# Side-chain replacements in a minibinder against a Pseudomonas DUF4376 domain-containing protein

The site on this Pseudomonas DUF4376 domain-containing protein poses a mixed chemical problem. Nonpolar side chains from a helix and a strand lie beside loops rich in aspartate and glutamate, so a binder must cover an oily surface while accommodating charges that prefer to stay hydrated.

Target sequence: MTNSPIKVSYAELELAYGMVSAGQGDVQCFIDPLNGAIYCVDPYGDCSDELPEDFDADACLAIPGKYDFDLGKQLVFDFVLAKQLDYEHVEDMFRRKGAYSHYKAWLLDIGELDDWYAYEAQRTRAELAQWCAENGLTLID

Starting sequence of the 70-residue helical minibinder: QSALAKIAENFSSKLRRFFLILYNKLTRSKKLKRKADEVIEKNAESPGADAIQIIKQLLDILELDEDEEQ

Structure prediction before any mutation:
């Protein structure tokens, strides 16, 4: 018995992940495990456009966001430790509003911002690749 | 036709759905709408604008706004 692997575009999966990660959990995205199709739903808008008439979220895989993988605040501290940067300074930032904006401005000042984006991208791809493997999905570029 | 329509014409149907969901969310606030419209207008003037990059720029707007509200 040979089933064709269910292929998912990484570019599309990454965008869905970003949508789930941003809107305070308002947007939910799903993959149909039978064909790899991605659908996103916004309960406050027109997101139901382009959904199949027989769409059943319970029959689909819910696409995770960054908080499902601890890639929010925890990722910041992972990076700070890995680069041996000033951990206490970052802790102080995350006690206030606008922490990510201050963090990124500081990283720019010390020349670490590009490394942060590369680190974030690498960790995101690793988690999404593992999630796909666990769910029988094959990432393609 | 409007800048929004020009950009959406070049998107695949799937990327168009992502874009429209994001744009609808951004237009719930005058501040966010202004930022989103700036991105759209800038990219409508650049033939061959990359749909994925446009959507990522819109996601950045939402991400930074969430940070300021926390």
């Amino acid at each position: 018995m040979t089933n064709s692997p269910i292929k998912v575009s990484y570019a599309e999966l990454e965008l869905a992940y970003g949508m789930v990660s941003a809107g305070q959990g308002d947007v939910q995205c799903f993959i149909d495990p039978l064909n790899g199709a991605i659908y996103c739903v916004d309960p406050y808008g027109d997101c139901s456009d382009e959904l199949p008439e027989d769409f059943d979220a319970d029959a689909c895989l819910a696409i995770p966001g960054k908080y499902d993988f601890d890639l929010g605040k925890q990722l910041v501290f992972d990076f700070v430790l890995a680069k041996q940067l000033d951990y206490e300074h970052v802790e102080d930032m995350f006690r206030r509003k606008g922490a990510y904006s201050h963090y990124k401005a500081w990283l720019l000042d010390i020349g670490e911002l590009d490394d942060w984006y590369a680190y974030e991208a690498q960790r995101t791809r690793a988690e999404l690749a593992q999630w796909c493997a666990e769910n029988g999905l094959t990432l393609i570029d | 036709q409007s800048a929004l329509a020009k950009i959406a014409e070049n998107f695949s149907s799937k990327l168009r759905r992502f874009f429209l969901i994001l744009y609808n969310k951004l237009t719930r606030s005058k501040k966010l709408k202004r930022k989103a419209d700036e991105v759209i207008e800038k990219n409508a003037e650049s033939p061959g604008a990359d749909a994925i990059q446009i959507i990522k720029q819109l996601l950045d707007i939402l991400e930074l706004d969430e940070d300021e509200e926390q």

All structures and changes in binding described here are predictions, not measurements. Each design modifies the incumbent, the best binder so far. Residues belong to the binder unless identified as the target's.

## Design 1: K25H

K25H is expected to leave binding about as it is. In helix 2, K25 forms a salt bridge with target D26 and rests against target V27. The shorter, largely neutral histidine only packs against target D26, while E66 gains a hydrogen bond to target Y67. The salt bridge appears replaceable, and the starting binder remains the incumbent.

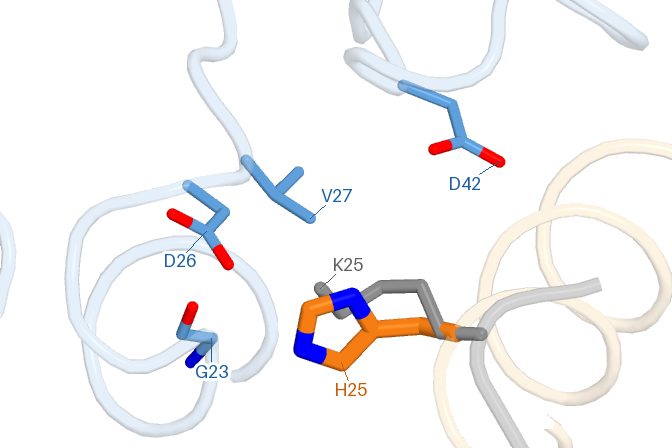
K25H beside target D26, V27 and D42, with the old side chain gray, the new one orange and target residues blue. Each close-up shows one of several predicted models, with close polar atoms joined by dashes; the text follows the consensus of the predictions, so the two can differ.

## Design 2: L15Y and E66L

With L15Y and E66L, the binder is predicted to outperform the incumbent. In helix 2, binder L15 only grazes target L15, whereas the larger tyrosine packs against it. In helix 4, leucine turns the glancing contacts of E66 into packing against target Q24. Both plausibly bury more surface, although their contributions cannot be separated. Both are carried forward.

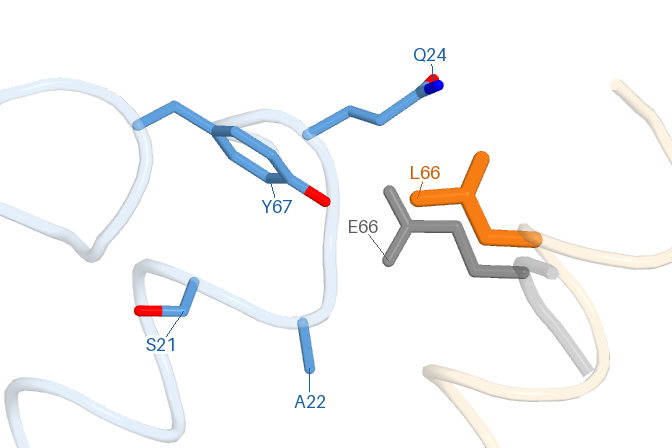
E66L near target S21, A22, Q24 and Y67.

## Design 3: L22Y and R28K

Once L22Y and R28K enter helix 2, binding is expected to decrease. Y22 keeps the leucine's contact with target M19 and adds hydrogen bonds to the backbone of target L15 and M19. However, K28 loses the arginine's packing against target Y44, and both F18 and I21 lose target C40. The bulky tyrosine may displace its neighbors, though either replacement could be responsible. Neither is kept.

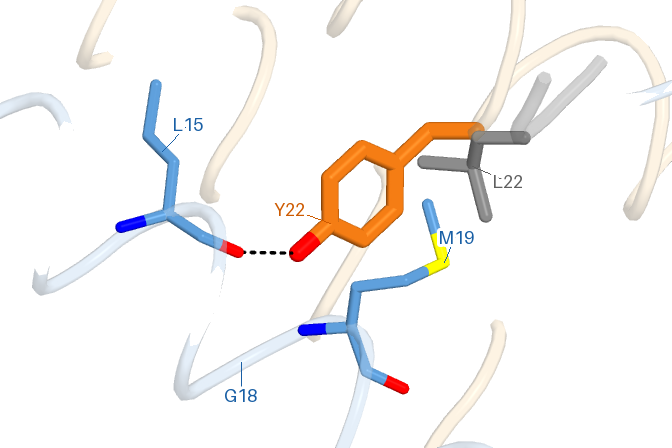
L22Y beside target L15, G18 and M19.

## Design 4: K14E, R17Y and L66Q

In essence, K14E, R17Y and L66Q leave predicted binding as it was. Helix 2 gives up the salt bridges from K14 to target E12 and from R17 to target E50, but Y17 packs against target C40 and E50 and hydrogen-bonds to the former's backbone. Q66 trades packing against target Q24 for a hydrogen bond to target Y67, while D67 loses some bonds to the target backbone. Gains and losses may cancel, and the incumbent stands.

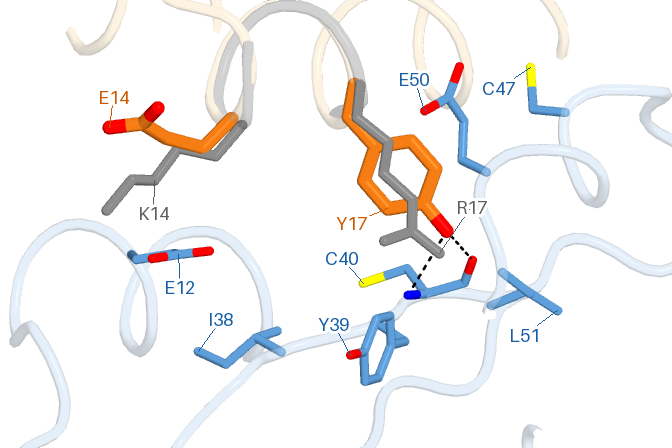
R17Y and K14E with target E12, C40, C47 and E50.

## Design 5: L59E, D67E and E69D

The binder bearing L59E, D67E and E69D, all in helix 4, is predicted to hold the target far less well than the incumbent. L59 covers target G18 and M19, a nonpolar surface that glutamate fails to engage. D67 hydrogen-bonds to the backbone of target G98 through S101, whereas the longer E67 merely rests against target Y100. Position 69 loses a marginal contact with target K97, and the binder shifts on the target. Disruption at positions 59 and 67 is the likely cause, in unknown shares. All three replacements are discarded.

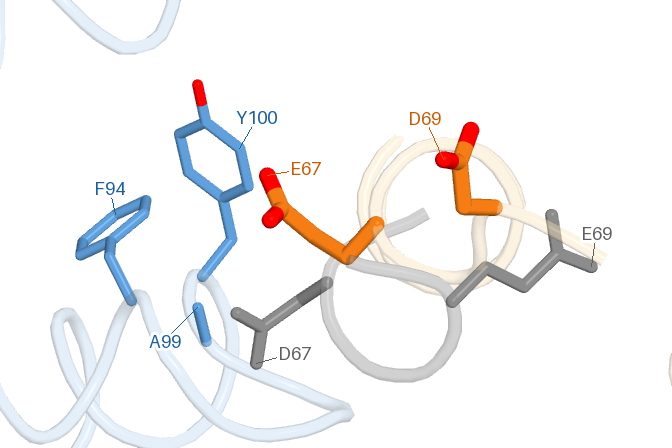
D67E and E69D near target F94, A99 and Y100, with the old binder superposed on the new pose.

## Design 6: I52L

I52L is expected to weaken binding. Both isomers pack against target L15 from helix 4, and R17 even gains a salt bridge with target D49, so the contacts do not explain the loss. The β-branched shape of isoleucine may simply fit better, and I52 stays.

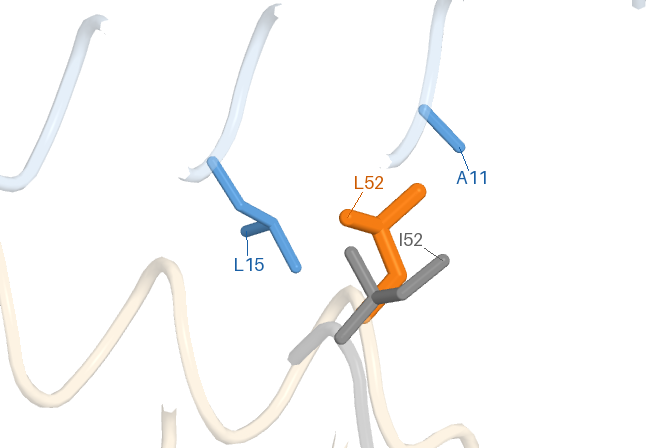
I52L beside target A11 and L15.

## Design 7: F18G and E68D

With F18G and E68D, the modelled binder underperforms the incumbent. From helix 2, the F18 ring spans target E12, L15, A16, M19 and C40, whereas glycine scarcely reaches target M19. In helix 4, D68 replaces faint contacts with a hydrogen bond to target S101. That gain probably cannot offset an uncovered nonpolar patch and the poor helix propensity of glycine. The pair is dropped.

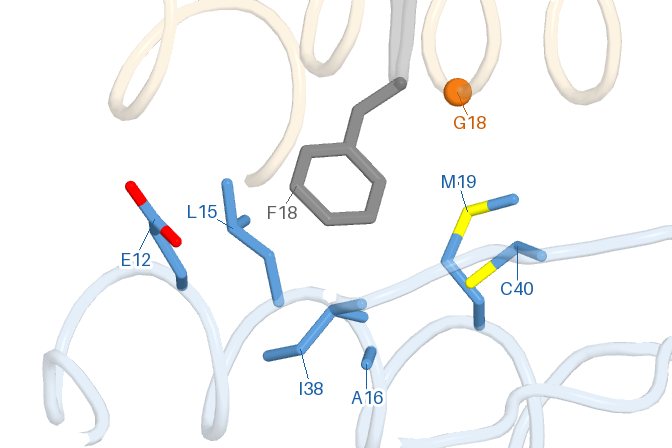
F18G facing target L15, A16, M19 and C40.

## Design 8: F18E, L59H and L66Q

Once F18E, L59H and L66Q are combined, binding is expected to fall far below the incumbent's. The binder cannot be placed reliably, so its new contacts are unknown. All three replacements put polar groups where nonpolar side chains met the target, and burying a carboxylate against target L15 and M19 would presumably be especially costly. The incumbent is retained.

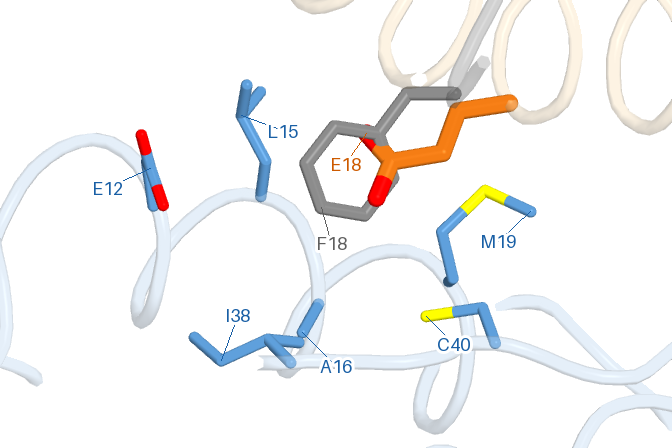
F18E with target E12, L15, M19 and C40.

## Design 9: L59I

The predicted effect of L59I is to boost binding. Isoleucine covers target G18 and M19 as leucine does, while E63 gains packing against target A22 and F18 loses target A16. These small changes offer no clear explanation, although branching nearer the backbone may seat helix 4 more snugly. I59 joins the incumbent.

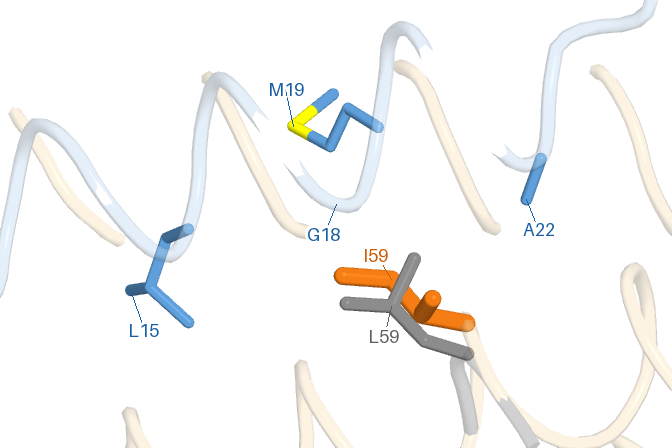
L59I facing target L15, G18, M19 and A22.

## Design 10: S2T and E38A

The binder bearing S2T and E38A is predicted to bind about as well as the incumbent. These positions, in helices 1 and 3, make no lasting contact with the target before or after, which probably explains the indifference. Elsewhere, packing against target E12 passes from F18 to Y15. Neither replacement is adopted.

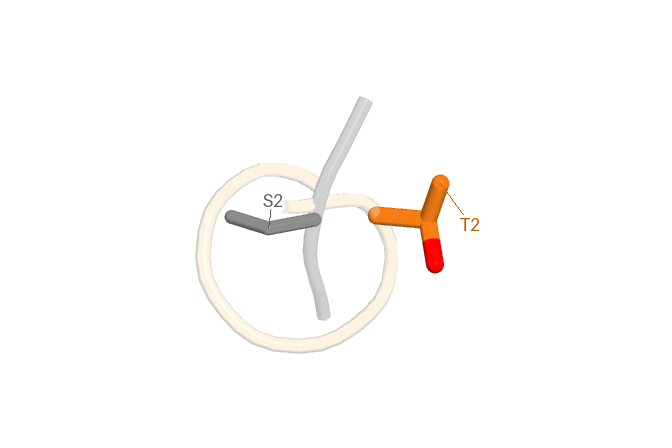
S2T, with no target residue near enough to be drawn.

## Design 11: L20K

L20K is expected to leave binding essentially unchanged. L20, in helix 2, has no persistent partner on the target, whereas lysine forms a salt bridge with target E50. F18 also regains target A16. The ion pair may only just repay the cost of shedding water and ordering a flexible side chain. The incumbent keeps L20.

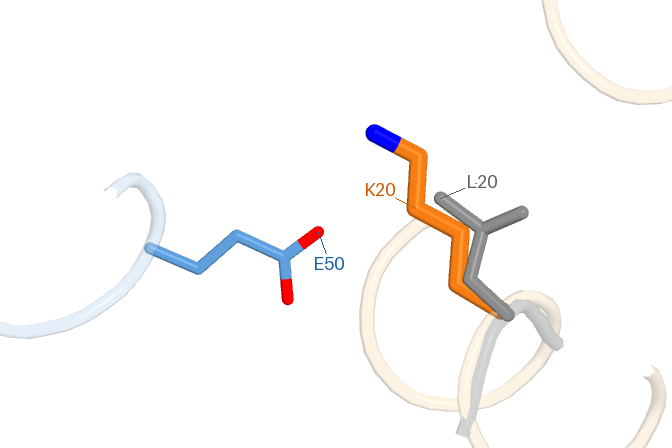
L20K beside target E50.

## Design 12: K14P, K25H and K30E

With K14P, K25H and K30E, the binder is computed to outperform the incumbent. P14 and H25 give up salt bridges with target E12 and D26, respectively, but pack against those residues. Position 30, in helix 3, stays off the interface. Meanwhile, Y15 reaches target E12, and R17 gains hydrogen bonds to the backbone of target C40 and C47, suggesting a subtle resettling of helix 2. K25H alone is neutral in the starting binder, so the gain may depend on the other replacements or on context. All three are carried forward.

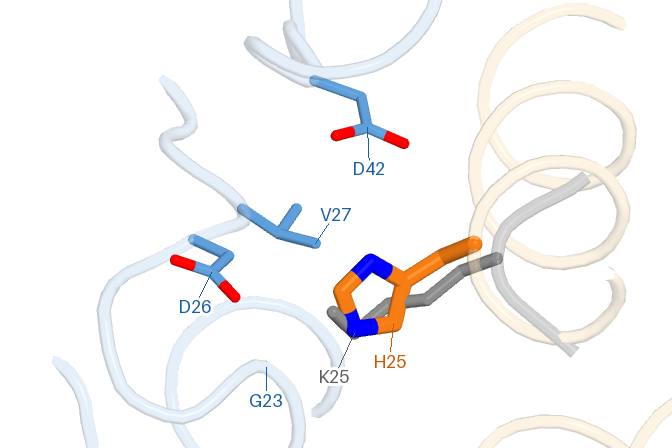
K25H among target G23, D26, V27 and D42.

## Design 13: F18I, H25K and I55M

Once F18I, H25K and I55M are introduced, binding is expected to drop sharply. I18 keeps target L15, M19 and C40 but lacks the ring's reach to target E12 and I38. K25 forms salt bridges with target D26 and D42, and M55, in helix 4, meets target L15 as isoleucine does. Contacts with target Y44 and S101 from R28 and D67 also diminish. Reduced coverage at position 18 is a plausible cause, though it is not isolated. The incumbent stands.

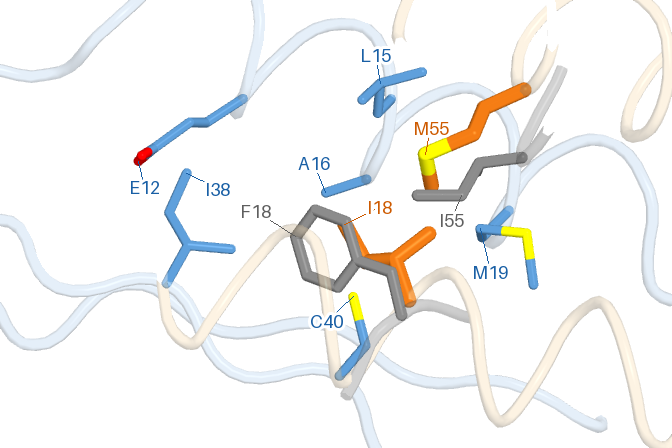
F18I and I55M with target E12, L15, M19, I38 and C40.

## Design 14: L20K and I21L

Together, L20K and I21L basically leave predicted binding where it was. K20 again pairs with target E50. Next to it in helix 2, L21 keeps target C40 and V41 but exchanges target M19 and C47 for V27 and D42. R17 moves its hydrogen bonding to the backbone of target I38. One set of contacts apparently substitutes for another, and neither replacement is kept.

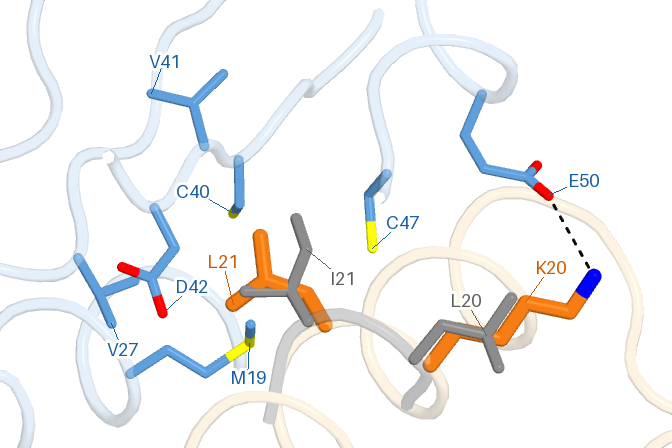
I21L and L20K near target M19, V27, C40, D42 and E50.

## Design 15: R16I, R17I and I55Y

The binder bearing R16I, R17I and I55Y is predicted to bind far worse than the incumbent. In helix 2, R16 pairs with target E50, while R17 hydrogen-bonds to the backbone of target C40 and C47. Neither isoleucine engages the target. Y55 keeps target L15, bonds to its backbone and reaches target M19. Losing both arginines beside an acidic loop is the likelier cause, though crowding by tyrosine cannot be excluded. The design is set aside.

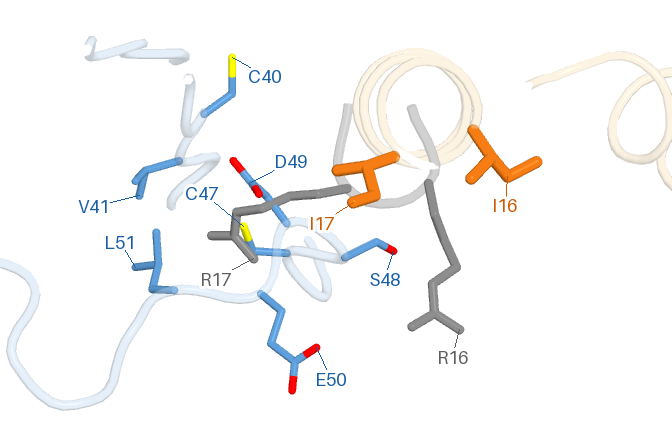
R17I and R16I beside target C40, C47, D49, E50 and L51.

## Design 16: E68M

E68M is expected to make little difference to binding. Near the end of helix 4, glutamate only brushes target K97 and G98, whereas methionine packs against the latter. This peripheral contact is presumably too small to matter, and E68 remains.

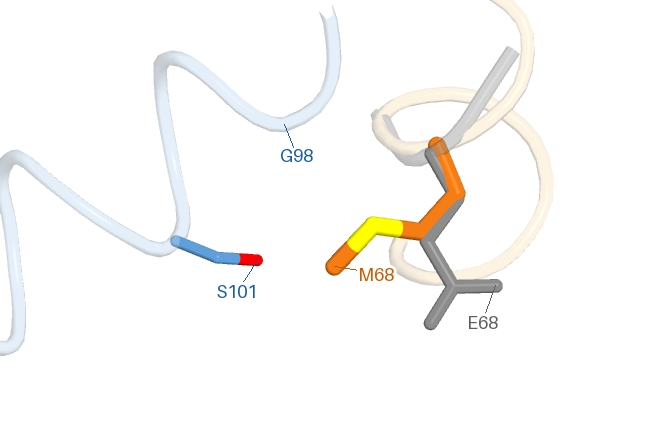
E68M beside target G98 and S101.

## The resulting binder

Design 12 is the best overall and is predicted to bind far better than the starting binder. It carries K14P, L15Y, K25H, K30E, L59I and E66L.

Final sequence: QSALAKIAENFSSPYRRFFLILYNHLTRSEKLKRKADEVIEKNAESPGADAIQIIKQLIDILELDLDEEQ

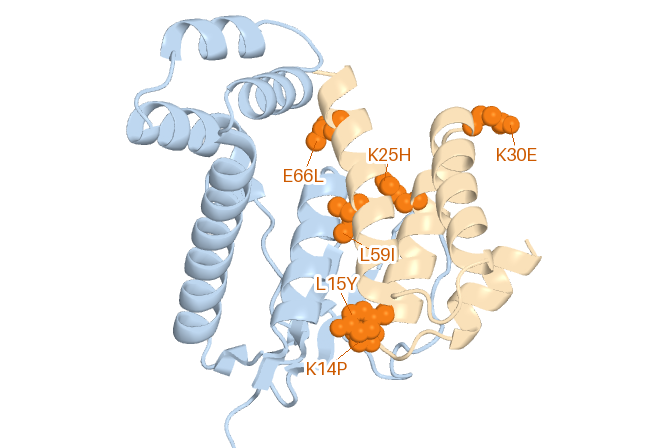
The whole final complex, with the target pale blue, the binder pale orange and side chains that differ from the start as orange spheres.

## What the predictions favor

The predictions favor close nonpolar coverage of target L15, G18, M19 and C40 by helices 2 and 4. An aromatic F18 lies at the center, supported by Y15, I21, L22 and I55. Shape matters as well as hydrophobicity, since single replacements favor isoleucine over leucine at both 52 and 59, whereas position 21 appears to accept either.

Around this core, the favored binder uses polar groups that reach the target backbone: R17 at target C40 and C47, and the short D67 at target G98 through S101. R16 complements the acidic loop, while P14, H25 and L66 pack at the rim. Support for these residues, as for F18, comes from combined replacements.

Adding a salt bridge at position 20 or packing at position 68 brings no evident predicted benefit. The changes to avoid are those found in the weakest modelled binders: shrinking F18, placing polar or charged groups at 18 or 59, lengthening D67, and exchanging the arginines at 16 and 17 for nonpolar side chains.